The target is a bacterial NYN domain-containing protein. Its binding site combines basic side chains, a largely hydrophobic patch and exposed backbone groups. The binder is a 67-residue minibinder.

Target sequence: MKPACKDRVIVYVDGFNLYYGLKSKWKNRFLWLDLRLLSYNLLRGRQTLIGVKYFTSRVSQNNKDLGKWKRQNTYLEALRAKGDIEFYWGHYVQKEMYCPSCKFNWDNPEEKRTDVAIAVEMLVDSQQDKLDTAILISGDSDLVPPVEKVVELYQKRVVVAFPPHRWSGALNGVATGTFVIGRKNLKISMLPGKITTKDGFELYCPGRWKTR

Starting binder: QIELSPRQRELFRRLAEVYDRFAAEIAASDEDGEDIADDEEDFMANLQLSIQAVLNGKSEDFLYLLN

Backbone model:
């Protein structure tokens, strides 16, 4: 029997990076994923899970595939109902584009800013001594500078858990340790097929996500 | 031009043993061939990450395949 854990872990989930990695390798098999359970299953030895921070953005209602909006909404509500994760929302701003030469206007959606939010939260949590180890679920090499600072300036450990097809040599170079999230991790970390909210509303895994 | 330290050679030997155990596990498996191929892809990525970590002098406590 192991004594009480002395290694406090916060997990930082880059939502879209994880989603596209899972989709790329496994299609829809592992999209109905319990992020808290996954985070717990990634711990080693005497580590204690202090928190899970999930960085994502809502799919626009103007998206051509309204089914995609509905499936995301169902998943986000399921994660909320299961509880014990913190949501950090990226920003979408519709930008109007104008060509002075042809007098034409069109709309261009603003890019998401989840990588900045991840960086800020990792640095602030480390400075405030809220963790001993950060687990970053992302392969975005733009996150090298904050990982470097957490390790070098704040003397905390950073383990990077790469989504499938998202691993990065640059992140591997600066992190304390890295690995790729595999099928065995994913299959034991799925949400149940039905989730009941505290209001009694029932949420079901989307039909498209139940097949291979 | 680059000589491996005695510690790095030992860690590479241990990684080679992990490779051999994985290969034996796959040879004995009756799982779906696509799942096996996908598992092999993940293992090879983890092996490459571990090899680079050894070359970069990282602590063995954080070499995924050895822990």
């Amino acid at each position: 029997m192991k004594p009480a854990c002395k290694d406090r872990v916060i997990v930082y989930v880059d939502g879209f990076n994880l989603y596209y990695g899972l989709k790329s390798k496994w299609k829809n098999r592992f999209l109905w994923l319990d992020l808290r359970l996954l985070s717990y299953n990634l711990l080693r030895g005497r580590q204690t899970l202090i928190g899970v921070k999930y960085f994502t953005s809502r799919v626009s209602q103007n998206n051509k595939d309204l089914g995609k909006w509905k499936r995301q909404n169902t998943y986000l509500e399921a994660l909320r109902a299961k509880g014990d994760i913190e949501f950090y929302w990226g920003h979408y701003v519709q930008k109007e584009m104008y060509c002075p030469s042809c007098k034409f206007n069109w709309d261009n959606p603003e890019e998401k800013r989840t990588d900045v939010a991840i960086a800020v939260e990792m640095l602030v949590d480390s400075q405030q001594d809220k963790l001993d180890t950060a687990i970053l679920i992302s392969g975005d090499s733009d996150l090298v500078p904050p990982v470097e600072k957490v390790v070098e300036l704040y003397q905390k450990r950073v383990v990077v858990a790469f989504p499938p097809h998202r691993w990065s040599g640059a992140l591997n170079g600066v992190a304390t340790g890295t690995f790729v999230i595999g099928r065995k991790n994913l299959k034991i970390s799925m949400l149940p097929g039905k989730i009941t909210t505290k209001d009694g509303f029932e949420l079901y895994c989307p039909g498209r996500w139940k097949t291979r | 031009q680059i000589e491996l330290s005695p510690r790095q050679r030992e860690l590479f030997r241990r990684l080679a043993e992990v490779y051999d155990r994985f290969a034996a596990e796959i040879a004995a498996s009756d799982e779906d061939g696509e799942d096996i191929a996908d598992d092999e892809e993940d293992f090879m990525a983890n092996l490459q990450l571990s090899i680079q970590a050894v070359l970069n002098g990282k602590s063995e406590d954080f070499l995924y395949l050895l822990n």

All structures and binding effects here come from prediction and scoring, not measurement. Each design makes substitutions in the incumbent, the best binder so far.

Q: What does M44→Q + F62→W do? Binder M44 has no stable target contact, while F62, in the tail after helix 2, rests against target R157, V159 and T176.

A: The predicted effect is positive, and this becomes the incumbent. W62 keeps those partners and adds target R44, while binder D42 gains a hydrogen bond to the target's R183 backbone. The larger ring may cover this surface better, though Q44, still without contacts, could contribute.

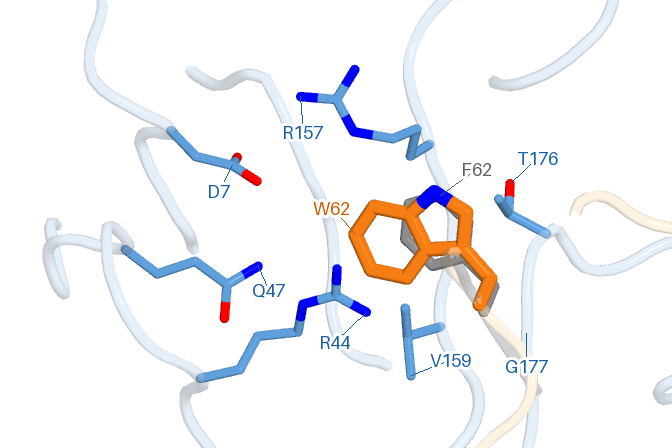
F62→W beside target R44, R157, V159 and T176, with the old side chain gray, the new one orange and target residues blue. Throughout, dashed lines are the polar contacts of just the one model drawn; some don't hold up in repeat predictions, and the text doesn't count them.

Q: How does D35→M + Y64→M fare? D35, in helix 2, forms salt bridges with target R29 and R183; Y64, in the tail, lies against target F179.

A: It is a far poorer predicted binder. M35 touches target W26 and R183 without salt bridges, M64 still meets F179, and binder D42 loses its new hydrogen bond. Losing either the charge or the aromatic ring could be responsible.

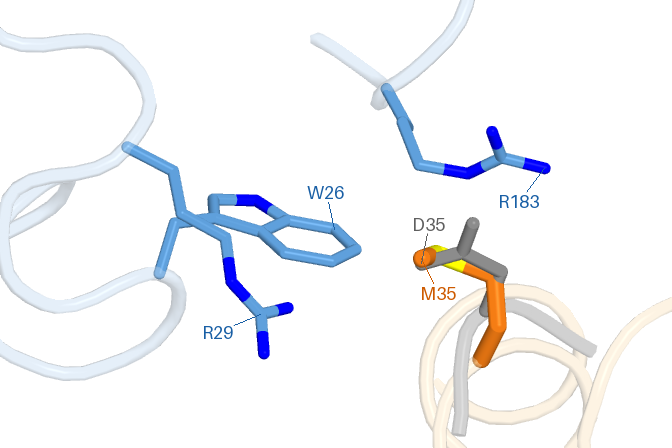
D35→M with target W26, R29 and R183.

Q: What about D20→Y + E60→D, in helix 1 and the tail, where neither residue holds a target contact?

A: The score is essentially unchanged. Neither replacement engages the target, which probably explains why.

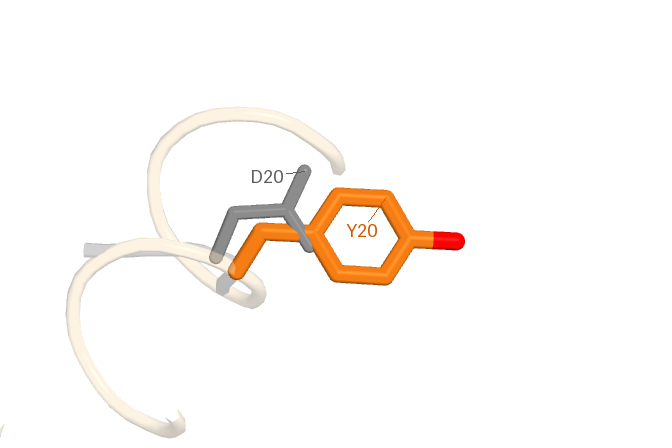
D20→Y, with no target residue near enough to draw.

Q: What follows from D38→V + K58→M? D38 contacts target K25 and W26 through packing and hydrogen bonds; K58 hydrogen-bonds to the backbone of target G173 and A175.

A: This design is predicted to bind far worse. V38 loses its hold, M58 lies against target T176 and G177, and binder E31 and D35 lose salt bridges, although D39 gains one. Neither new side chain can hydrogen-bond, a likely cost that cannot be apportioned between them.

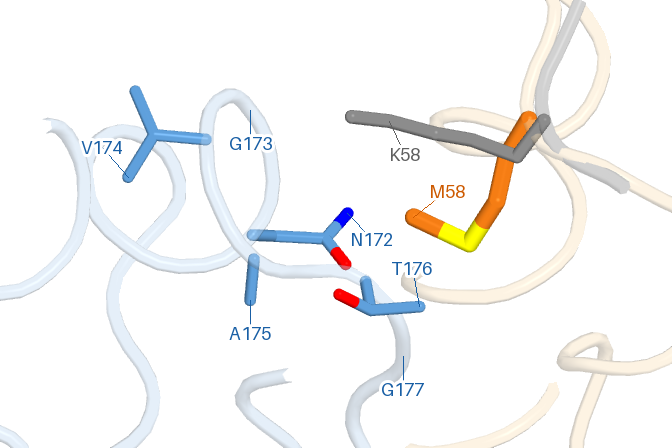
K58→M near target G173, A175, T176 and G177.

Q: And D35→L + Y64→F, replacing the partner of target R29 and R183 and the ring against target F179?

A: It scores about level with the incumbent, which stays. L35 packs against R183 without salt bridges, and F64 keeps the F179 contact. D35's charge and Y64's hydroxyl thus seem dispensable, hinting that the lost ring mattered in the methionine design.

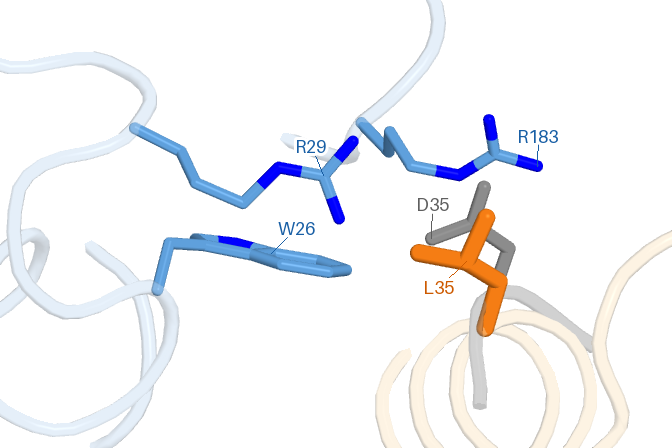
D35→L with target W26, R29 and R183.

Q: How does D61→E + Y64→D compare? D61's backbone hydrogen-bonds to target R44, and Y64 packs against target F179.

A: It is inferior by the score. D64 touches F179 and forms a salt bridge with R44, but binder E61 and W62 both lose R44. A small carboxylate is probably a poor substitute for a ring beside phenylalanine.

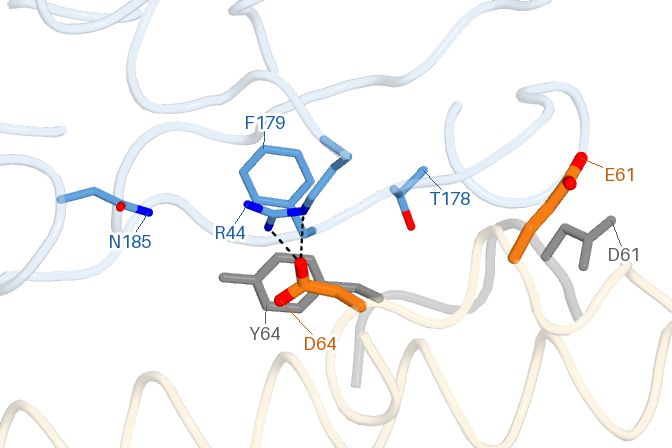
D61→E + Y64→D near target R44, T178 and F179.

Q: What comes of A45→M + Y64→Q? A45 only grazes target W167 and V180, while Y64 leans on target F179.

A: The predicted effect is negative. M45 packs against both neighbours and Q64 still meets F179, but binder D38 and E41 lose hydrogen bonds to target K25 and H165. The missing ring may again be responsible, or methionine may crowd helix 2.

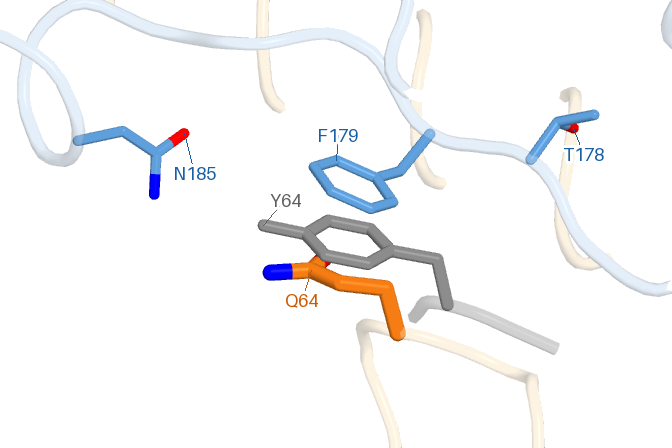
Y64→Q beside target T178, F179 and N185.

Q: What happens with D42→E + L49→W? D42 pairs with target K25 and hydrogen-bonds to the R183 backbone; L49 sits among target F162, W167, N172 and F179.

A: The design is predicted to bind worse. E42 trades both interactions for packing against target G182, W49 loses F179, and binder N46 no longer packs against target V180. Either larger side chain may spoil a close fit.

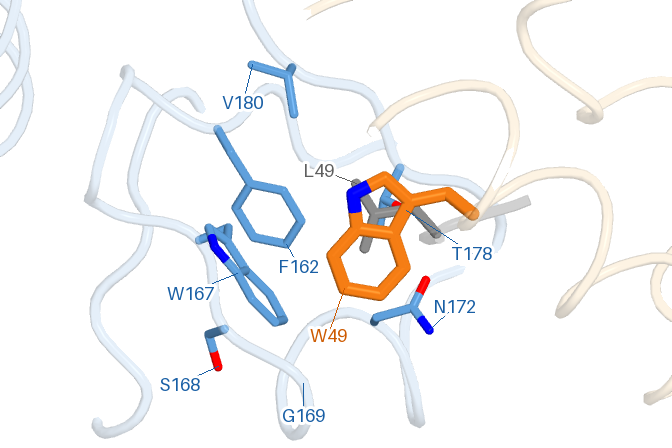
L49→W among target F162, W167 and N172.

Q: What does E40→I + D61→E bring? E40, in helix 2, has no lasting target contact; D61 bonds to target R44 through its backbone.

A: It is a better predicted binder and becomes the incumbent. I40 makes no contact and E61 keeps the backbone bond, so contacts do not explain the gain. E61's presence here suggests that D64 was the liability in their earlier pairing.

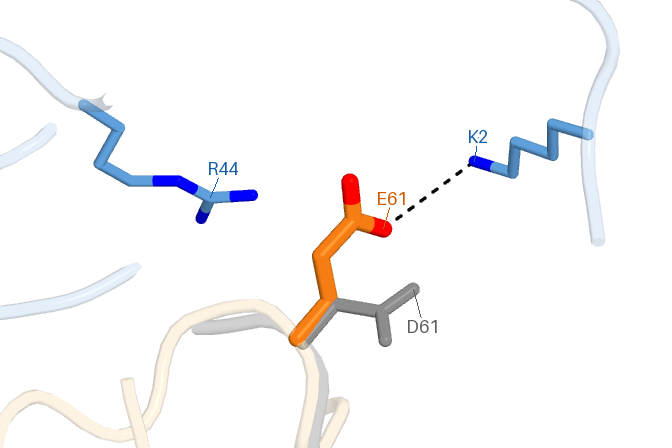
D61→E near target K2 and R44.

Q: What about L63→I + N67→Q, at tail positions without stable target contacts?

A: This design is superior by the score and is carried forward. Q67 now packs against target R44, while I63 stays unengaged. Glutamine's extra reach plausibly helps, though its effect is not isolated.

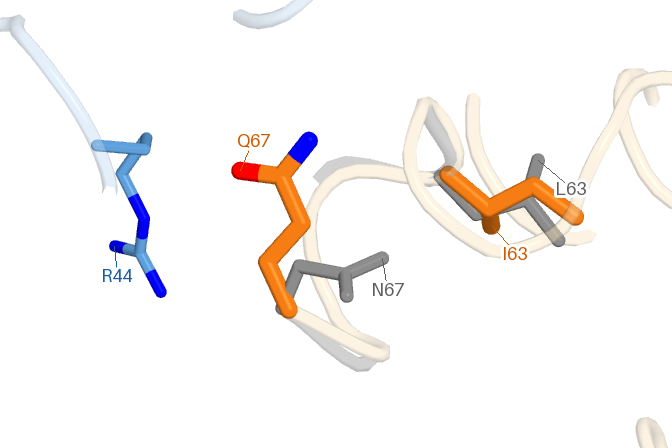
L63→I + N67→Q with target R44.

Q: How does E10→D + S59→K fare, when neither original residue engages the target?

A: The predicted effect is neutral, so the incumbent stays. Neither replacement makes contact. Binder D38 loses its hydrogen bonds to target K25 and W26, apparently at little cost.

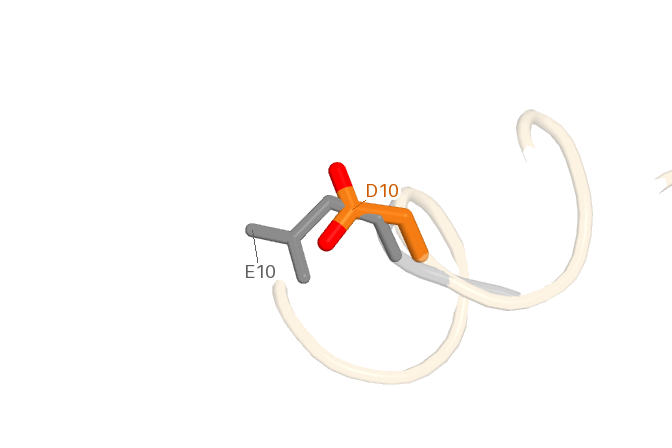
E10→D, with no target residue within drawing range.

Q: And R7→E + Q48→R? R7 has no steady partner, and Q48 just brushes target W167.

A: Predicted binding is much the same. Neither new residue holds a contact, suggesting that both positions are peripheral.

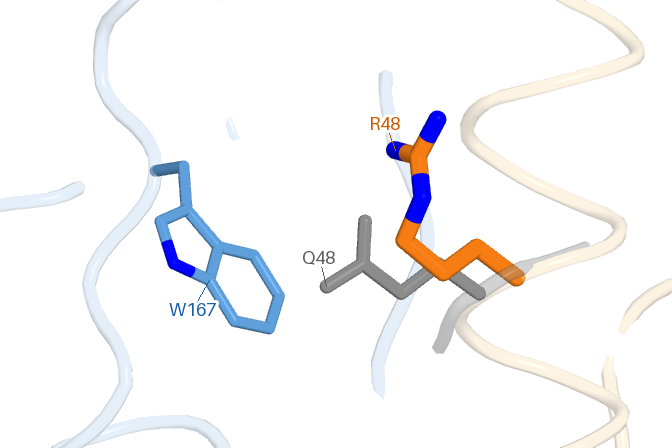
Q48→R near target W167.

Q: What does Y19→R + N56→D do, at helical positions with no persistent target contact?

A: It roughly ties with the incumbent. Both replacements remain unengaged. The salt bridge from binder D32 to target R212 and the hydrogen bond from binder Q52 to target N172 disappear, so neither seems essential.

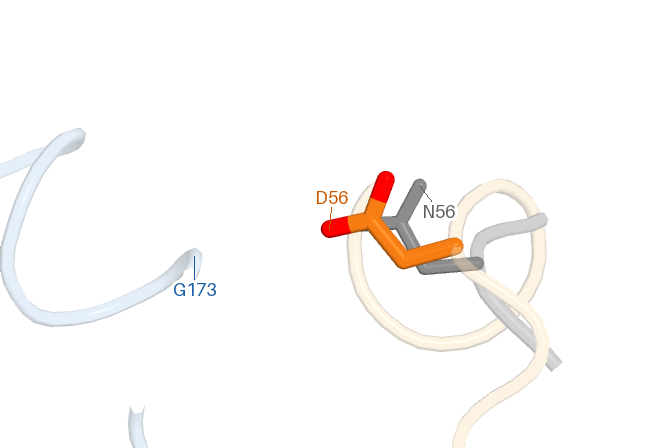
N56→D near target G173.

Q: What follows from E41→Q + Q67→H? E41 forms a salt bridge with target K25, and Q67 rests against target R44.

A: The score hardly moves. Q41 and H67 only skim those partners. E41's salt bridge therefore seems optional, and Q67's packing becomes a less certain explanation for the earlier gain.

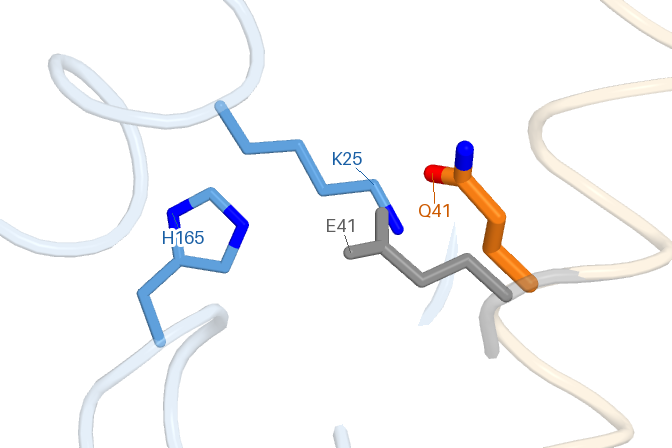
E41→Q near target K25 and H165.

Q: How does E41→D + Y64→N compare, changing the partners of target K25 and F179?

A: It is a poorer predicted binder. D41 keeps the salt bridge and N64 touches F179, while binder D32 and D38 lose contacts. The likeliest cause is the missing ring: every design with a nonaromatic residue at 64 scores lower, though each carries another substitution.

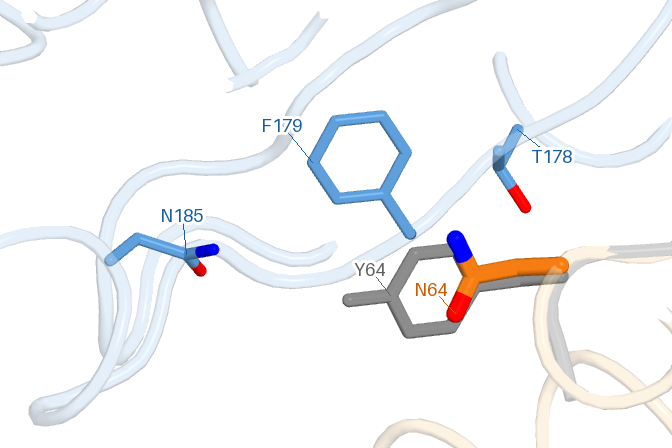
Y64→N beside target T178, F179 and N185.

The best design overall carries E40→I + M44→Q + D61→E + F62→W + L63→I + N67→Q. It is predicted to bind far better than the start, with a confidently modelled interface.

Final binder: QIELSPRQRELFRRLAEVYDRFAAEIAASDEDGEDIADDIEDFQANLQLSIQAVLNGKSEEWIYLLQ

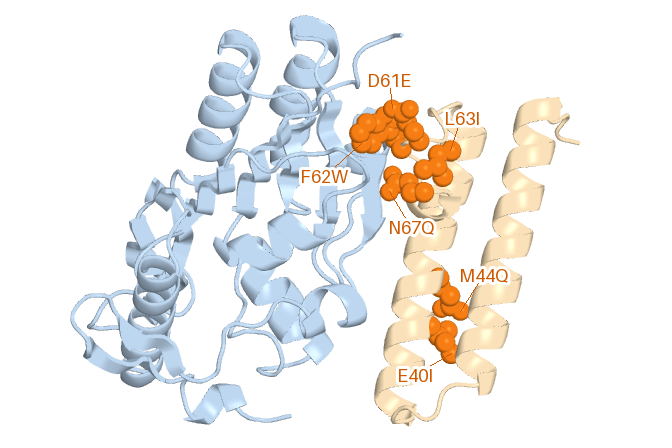
The final complex, with the target pale blue, the binder pale orange and side chains that differ from the start as orange spheres.

For this target, the predictions favor aromatic residues in the binder's tail: tryptophan at 62 against target R157, V159 and T176, and tyrosine or phenylalanine at 64 against target F179. They also favor keeping helix 2 compact where it meets the hydrophobic patch, with binder A45 against target V180, N46 bonded to that residue's backbone, and L49 among target F162, W167 and F179.

Binder acids, including E31, D35, D38, D39, E41 and D42, face the basic region around target K25, R29 and R183, although the charges at 35 and 41 appear replaceable. Binder K58 donates hydrogen bonds to the backbone of target G173 and A175.

On evidence from paired substitutions, the predictions discourage losing the ring at 64, making both 38 and 58 hydrophobic, and enlarging 42 and 49 together.